# Changing a minibinder against a PhoP family transcriptional regulator

The target is a PhoP family transcriptional regulator from Nocardioidaceae.

Target sequence: MIEVQDVRVDPSTRRTWRGDREVVLSRKEFDLVHALIARAGSVVTREELMRDVWGVTFWTSSKTIDVHLGWVRRKLGDDTRQPQLITTIRGQGLRFETSVGADLTGSA

Starting binder sequence: SSEAKRRAIEDFFRKGMAEIERMQRAGASAAEQQRALDKMLDAFEKKHGKKAELDLLEAIVKRFLQ

All structures and binding effects described here are predicted by computation, and none is measured.

## Step 1: F12Y

Phe12, in the binder's first helix, only grazes target Trp59. What happens to predicted binding with F12Y is that it goes down, so the starting design remains the parent sequence. The variant cannot be placed reliably on the target. The added hydroxyl may be unwelcome in nonpolar surroundings.

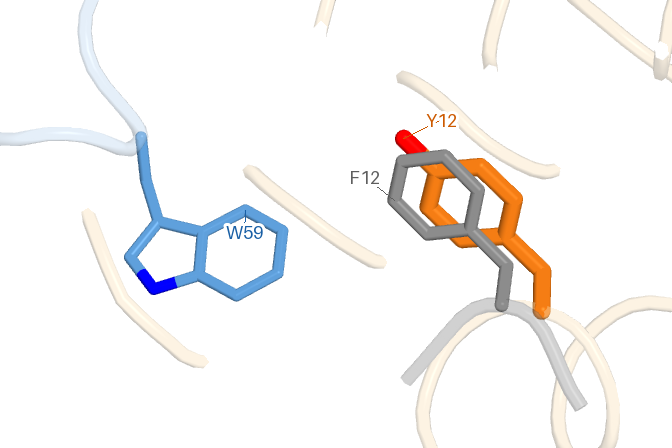
F12Y beside target Trp59, with the old side chain in gray, the new one in orange and the target in blue. In every panel, a dashed line is a polar contact in that particular model; some don't hold up in repeat predictions, and the text doesn't count them.

## Step 2: F13W

The neighboring binder residue, Phe13, rests against target Trp59. Binding is evaluated for F13W, which is predicted to hurt it, and the change is dropped. Trp13 still meets Trp59, but binder Ile20 no longer does, suggesting that the larger ring disturbs the packing nearby.

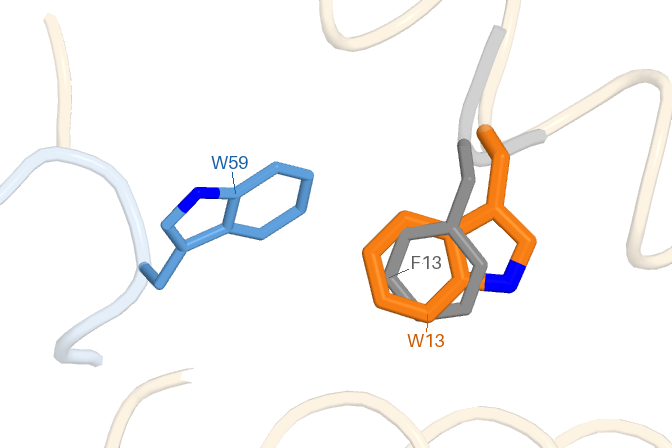
F13W beside target Trp59.

## Step 3: L37Y

Leu37, in the binder's second helix, lies against target Phe58 and Trp59. In the model, L37Y renders the binder less sticky toward the target, so leucine stays. No dependable bound structure emerges. Tyrosine may be too bulky for the space available in this parent sequence, or its hydroxyl may be costly to bury.

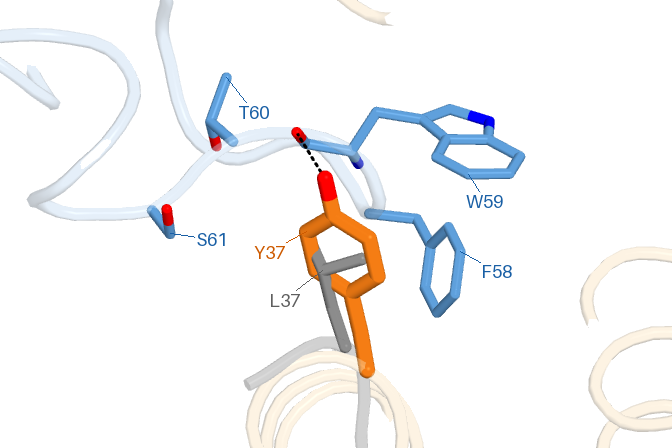
L37Y with target Phe58, Trp59, Thr60 and Ser61.

## Step 4: A36L, E58I and F64V

Binder Ala36, in helix 2, brushes target Phe58. In helix 3, binder Glu58 contacts target Trp71, and binder Phe64 contacts target Trp59. With A36L, E58I and F64V, predicted binding falls sharply, and the set is discarded. The binder's position becomes uncertain, so the contacts cannot show which change is responsible.

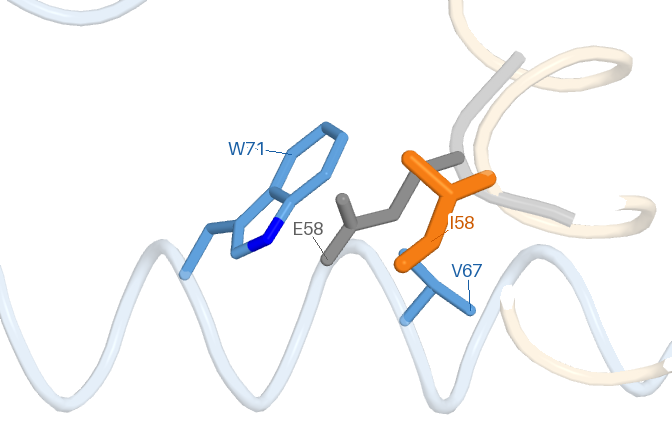
E58I with target Val67 and Trp71.

## Step 5: A30T, Q33W and E58N

In the binder's second helix, Ala30 scarcely reaches target Val56 and Gln33 leans on target Phe58, while in its third Glu58 meets target Trp71. Evaluated together, A30T, Q33W and E58N are predicted to hurt binding badly, and the parent sequence stands. There is no trustworthy model of the complex to explain the loss.

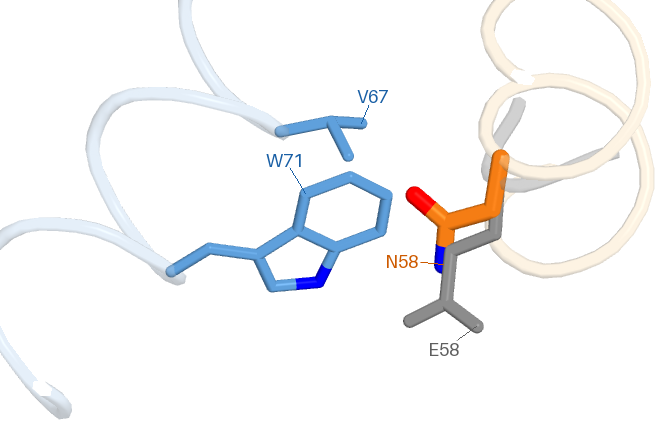
E58N, with the variant laid onto the parent sequence's pose, near target Val67 and Trp71.

## Step 6: Q34T, E58F and K62V

Binder Gln34, in helix 2, hydrogen-bonds to the target backbone at Thr57 and Thr60. Binder Glu58 and Lys62, in helix 3, both lie against target Trp71. Q34T, E58F and K62V leave the modelled binder about as sticky as before and are not adopted.

Thr34 trades the hydrogen bonds for contact with target Met50, Phe58 of the binder meets target Val67, and Val62 finds no lasting partner. Elsewhere, binder Leu65 gains a backbone hydrogen bond to target His68, while binder Leu57 loses target Val67. The gains and losses plausibly cancel.

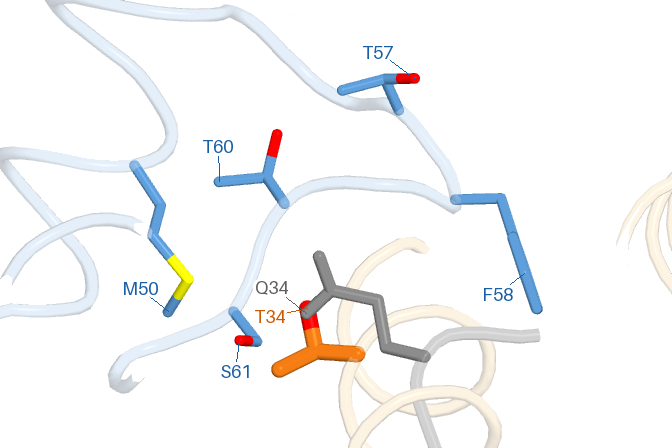
Q34T with target Met50, Thr57, Phe58, Thr60 and Ser61.

## Step 7: Q34V, E53F and L57F

Binder Gln34 bonds to the target backbone. In helix 3, binder Glu53 forms a salt bridge with target Lys63, and binder Leu57 touches target Lys63 and Val67. What happens to computed binding with Q34V, E53F and L57F is that it drops, so none is kept.

Both new rings contact Lys63, and Phe57 also reaches target Thr64 and Val67, but Val34 only skims the target. Binder Leu37 and Asp38 gain contacts around target Ser61, while binder Ile20, Glu58 and Val61 lose packing. The added nonpolar surface probably fails to repay these losses along with the missing salt bridge and Gln34 hydrogen bonds.

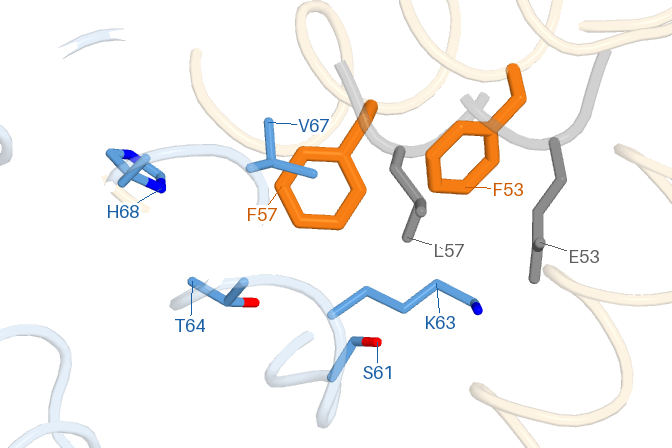
L57F and E53F with target Ser61, Lys63, Thr64, Val67 and His68.

## Step 8: D38E

Binder Asp38, in helix 2, makes only glancing contact with target Ser61. Binding is evaluated for D38E, which is predicted neither to help nor to hurt appreciably, and aspartate stays. The longer side chain reaches the backbone of target Ser62, but this hydrogen bond may be worth little more than the bonds to water it replaces.

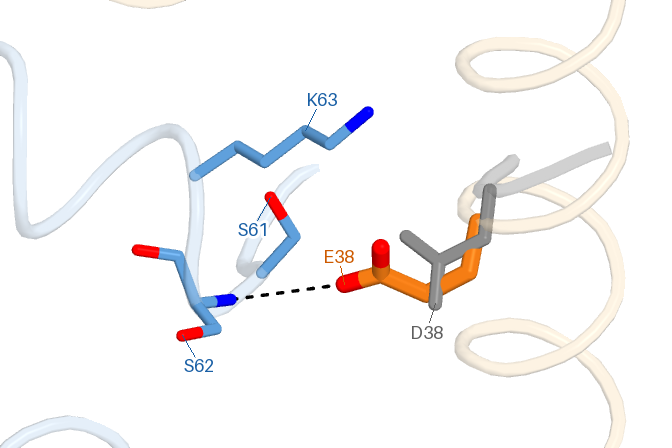
D38E with target Ser61, Ser62 and Lys63.

## Step 9: L65S

Leu65, in the loop that ends the binder, nestles against target Trp54, Trp59 and Thr64, and its backbone hydrogen-bonds to Trp54. L65S is predicted to render the binder far less sticky and is rejected. The variant has no convincing bound arrangement. Serine retains the same backbone groups, so the likely cause is the loss of leucine's hydrophobic side chain.

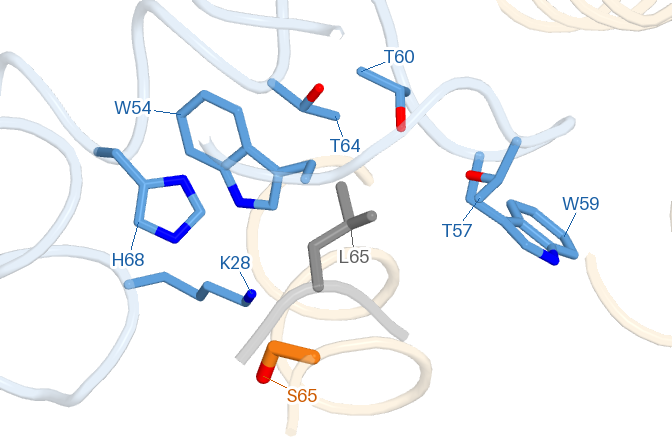
L65S, with the variant laid onto the parent sequence's pose, among target residues including Trp54, Trp59, Thr64 and His68.

## Step 10: F64N

Binder Phe64 sits against target Trp59 at the end of helix 3. With F64N, expected binding goes down steeply, and the parent sequence is unchanged. The model cannot settle where the binder sits. A small polar amide is presumably a poor substitute for a nonpolar surface against the indole ring.

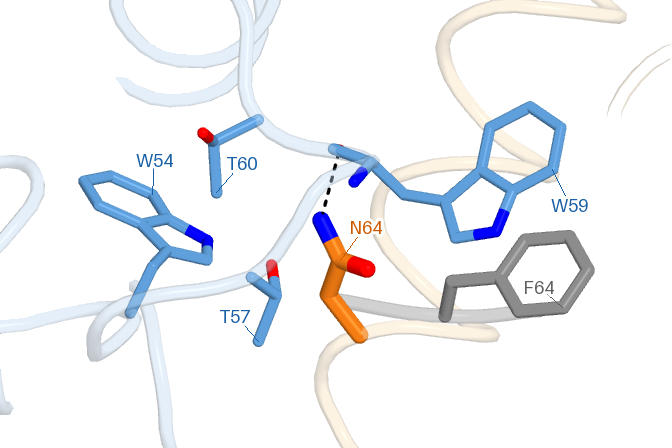
F64N with target Trp54, Thr57, Trp59 and Thr60.

## Step 11: L37F, M40V and L65F

Binder Leu37 contacts target Phe58 and Trp59, its helix 2 neighbor Met40 grazes Phe58, and binder Leu65 meets target Trp54, Trp59 and Thr64. On evaluation, L37F, M40V and L65F greatly hurt predicted binding and are set aside. No reliable complex results, and the damage cannot be assigned to any one change.

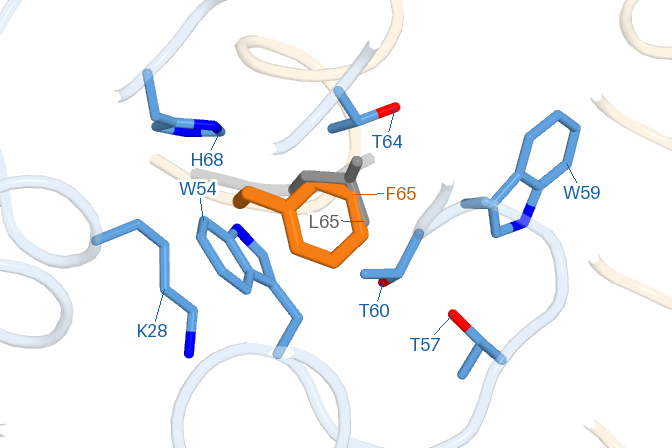
L65F among target residues including Trp54, Trp59, Thr64 and His68.

## Step 12: E58Q, I60V and V61A

Along the binder's third helix, Glu58 touches target Trp71, Ile60 touches target Trp59, and Val61 fits among target Thr64, Val67, His68 and Trp71. E58Q, I60V and V61A make the binder less sticky in the model and are not retained.

Gln58 and Val60 keep their partners, but Ala61 reaches only Trp71, and binder Leu65 loses its hydrogen bond to target Trp54. The space left by alanine is a plausible cause, although that change is not tested alone.

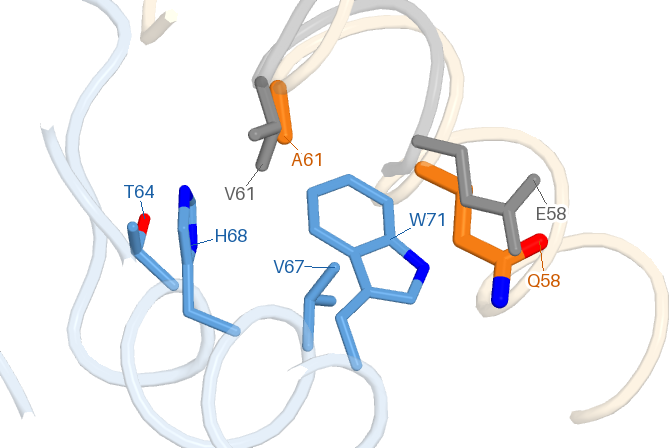
V61A and E58Q with target Thr64, Val67, His68 and Trp71.

## Step 13: Q33Y

Binder Gln33 rests on target Phe58. What happens to predicted binding with Q33Y is that it goes up, and the variant becomes the parent sequence. Tyr33 keeps the Phe58 contact, and the backbone of binder Leu65 gains a hydrogen bond to target His68. An aromatic ring probably offers Phe58 a broader, less polar surface than a flexible glutamine does.

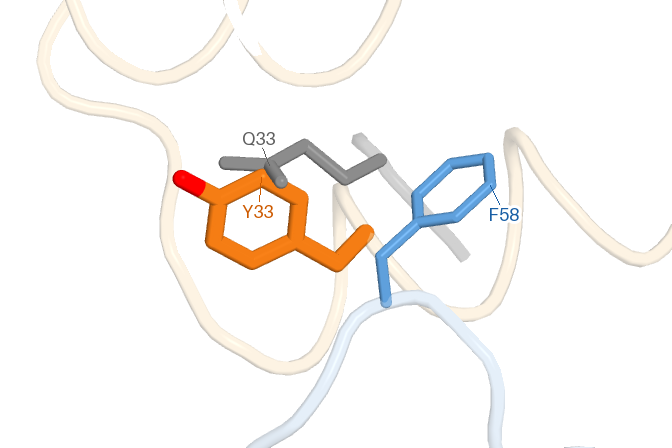
Q33Y beside target Phe58.

## Step 14: I20A, A30Q and L37F

Binder Ile20, in helix 1, and binder Leu37 both contact target Phe58 and Trp59. In this parent sequence Leu37 also meets target Ser61, and binder Ala30 lies against target Val56. Binding is evaluated for I20A, A30Q and L37F, which are predicted to help it greatly. All three are carried forward.

Phe37 spreads across target Phe58, Trp59, Thr60, Ser61 and Thr64, while Ala20 keeps only Phe58. Gln30 hydrogen-bonds to target Thr60 and the backbone of target Thr57. Binder Met23 and Met40 now also press on Phe58, and binder Tyr33 reaches Thr57. Shrinking position 20 may make room for the ring at 37. That would fit the losses in steps 3 and 11, where a ring had to coexist with Ile20, but no variant isolates the pairing.

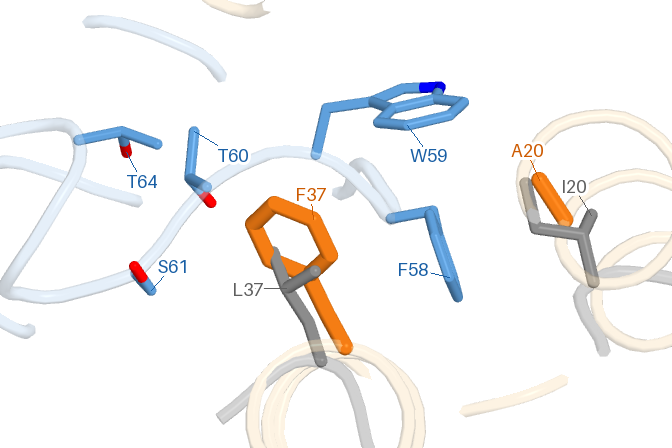
L37F and I20A with target Phe58, Trp59, Thr60, Ser61 and Thr64.

## Step 15: M17K, L54T and F64L

Binder Met17, in helix 1, and binder Phe64 both touch target Trp59, while binder Leu54, in helix 3, just brushes target Val67. M17K, L54T and F64L render the modelled binder stickier, and all three join the parent sequence.

Leu64 still lies against Trp59, Lys17 hardly reaches it, and Thr54 has no persistent target contact. These contacts do not explain the gain. They do suggest, alongside step 10, that position 64 needs a nonpolar side chain but not necessarily a ring.

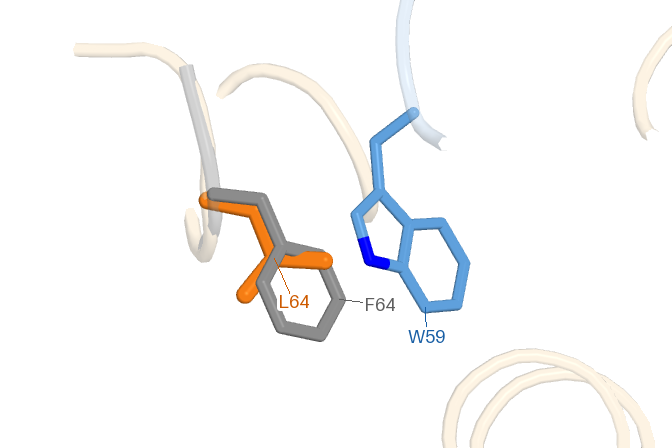
F64L beside target Trp59.

## Step 16: K17F, E45Y and V61N

Binder Lys17 grazes target Trp59, binder Glu45 in helix 2 forms a salt bridge with target Lys63, and binder Val61 contacts target Thr64, Val67, His68 and Trp71. With K17F, E45Y and V61N, computed binding drops a long way, and the parent sequence stands.

Phe17 packs against Trp59, but Tyr45 holds no steady contact and Asn61 only skims valine's former partners. Binder Gln34, Phe37 and Glu53 also lose some packing. Removing a charge pair and putting an amide in a largely nonpolar site may both contribute.

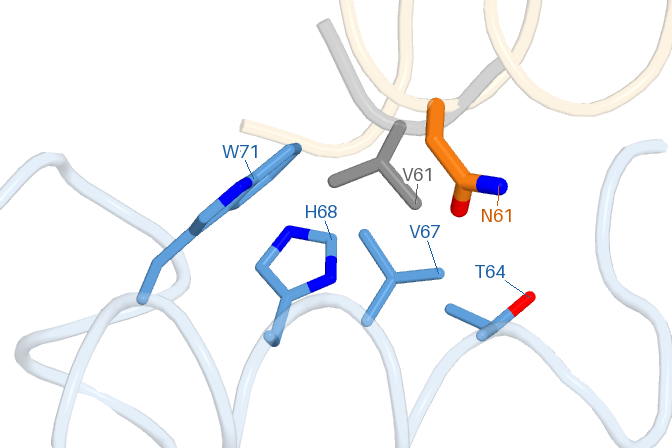
V61N with target Thr64, Val67, His68 and Trp71.

## Step 17: A20V, Q30A and F37L

Binder Ala20 touches target Phe58, and binder Phe37 spans target Phe58 through Ser61 as well as Thr64. Binder Gln30 by now only brushes target Gly55 and Val56. Evaluated as a set, A20V, Q30A and F37L severely hurt predicted binding and are discarded.

Val20 keeps Phe58 and Ala30 meets Val56, but Leu37 reaches only Phe58 and Trp59. Binder Glu19 and Met23 lose Phe58, and binder Tyr33 loses Val56. This nearly reverses step 14. Because Gln30 has little contact to give up, positions 20 and 37 are the likelier source of the loss.

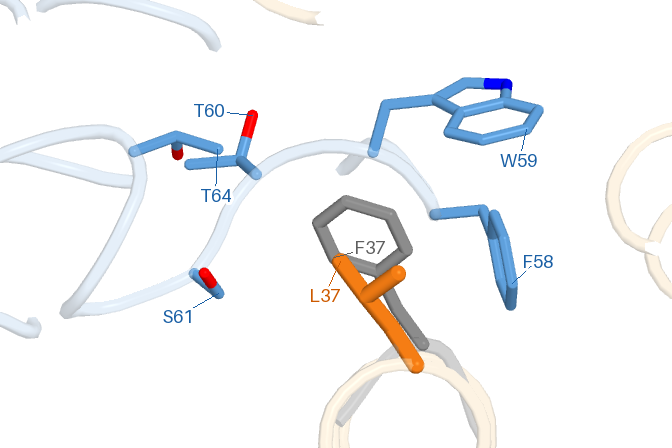
F37L with target Phe58, Trp59, Thr60, Ser61 and Thr64.

## Step 18: A20I, K62F and L65F

Binder Ala20 contacts target Phe58, and binder Lys62 now scarcely meets target Trp71. Binder Leu65 lies against target Trp54, Trp59, Thr60 and Thr64, with backbone hydrogen bonds to target Trp54 and His68. A20I, K62F and L65F are predicted to make the binder much less sticky and are not kept.

Phe65 retains only the packing against Trp54 and Trp59, and Phe62 hardly engages Trp71. Ile20 regains Trp59 and binder Gln30 meets target Val56, but binder Met23 loses Phe58, and binder Tyr33 loses target Val56 and Thr57. Extra bulk at 20, 65 or both may hold the surfaces apart.

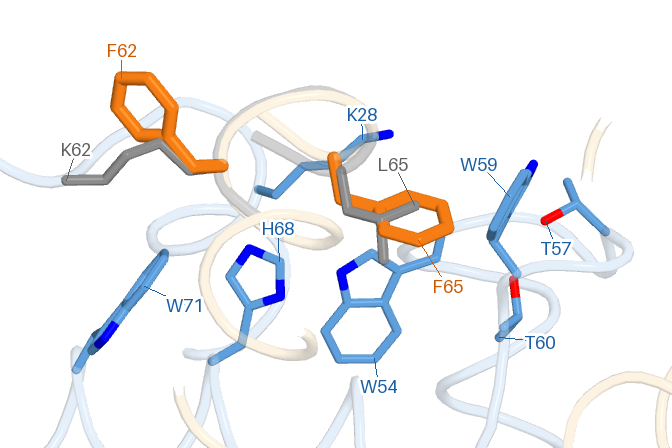
L65F and K62F among target residues including Trp54, Trp59, His68 and Trp71.

## Step 19: F13W, D38L and V61A

Binder Phe13 rests on target Trp59, binder Asp38 grazes target Ser61, and binder Val61 sits among target Thr64, Val67, His68 and Trp71. What happens to predicted binding with F13W, D38L and V61A is that it falls heavily, so the parent sequence is retained.

Trp13 keeps Trp59 and Leu38 settles against Ser61, but Ala61 again reaches only Trp71. Binder Glu45 loses its salt bridge, and binder Gln34 and Phe37 lose target Met50 and Thr64, respectively. F13W is unfavorable alone in step 2, and the gap at 61 probably adds to the cost.

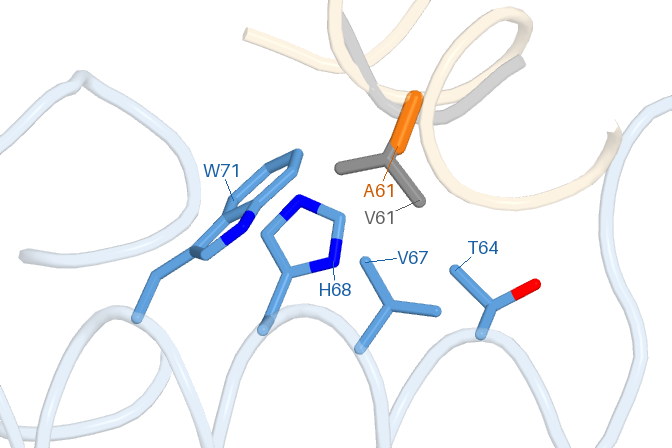
V61A with target Thr64, Val67, His68 and Trp71.

## The resulting design and what the target wants

The best design comes from step 15 and is predicted to bind far better than the start, with a confidently modelled interface. It carries M17K, I20A, A30Q, Q33Y, L37F, L54T and F64L.

Final binder sequence: SSEAKRRAIEDFFRKGKAEAERMQRAGASQAEYQRAFDKMLDAFEKKHGKKAETDLLEAIVKRLLQ

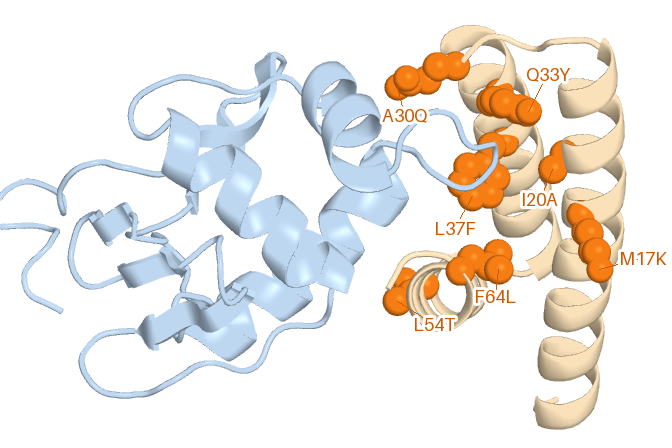
The whole final complex, with the target in pale blue, the binder in pale orange and the side chains that differ from the start as orange spheres.

The predictions favor a binder that encloses the target's loop residues Phe58 and Trp59 in closely fitted nonpolar surface. Binder Ala20, Met23, Tyr33 and Met40 gather around Phe58, binder Phe12, Phe13, Ile60 and Leu64 around Trp59, and binder Phe37 bridges the two. Tyrosine at 33 is the only gain traced to a single change. Phenylalanine at 37 is favored in company with a small residue at 20, and position 64 accepts leucine or phenylalanine.

Against the target helix running through Thr64, Val67, His68 and Trp71, the models favor a compact hydrophobic valine at binder position 61. They favor leucine at 65, with its side chain against target Trp54 and Trp59 and its backbone available for hydrogen bonds. Acidic residues at binder positions 42, 45 and 53 pair with target Lys63, and the variants that replace Glu45 or Glu53, among other changes, are predicted to bind less well.

The predictions argue against small polar residues at binder positions 64 and 65, tyrosine at 12 or 37, and tryptophan at 13. Alanine or asparagine at 61 and phenylalanine at 65 also look unfavorable, although they appear only in combinations. Overall, the models reward a larger side chain where there seems to be room for it and the neighboring contacts survive.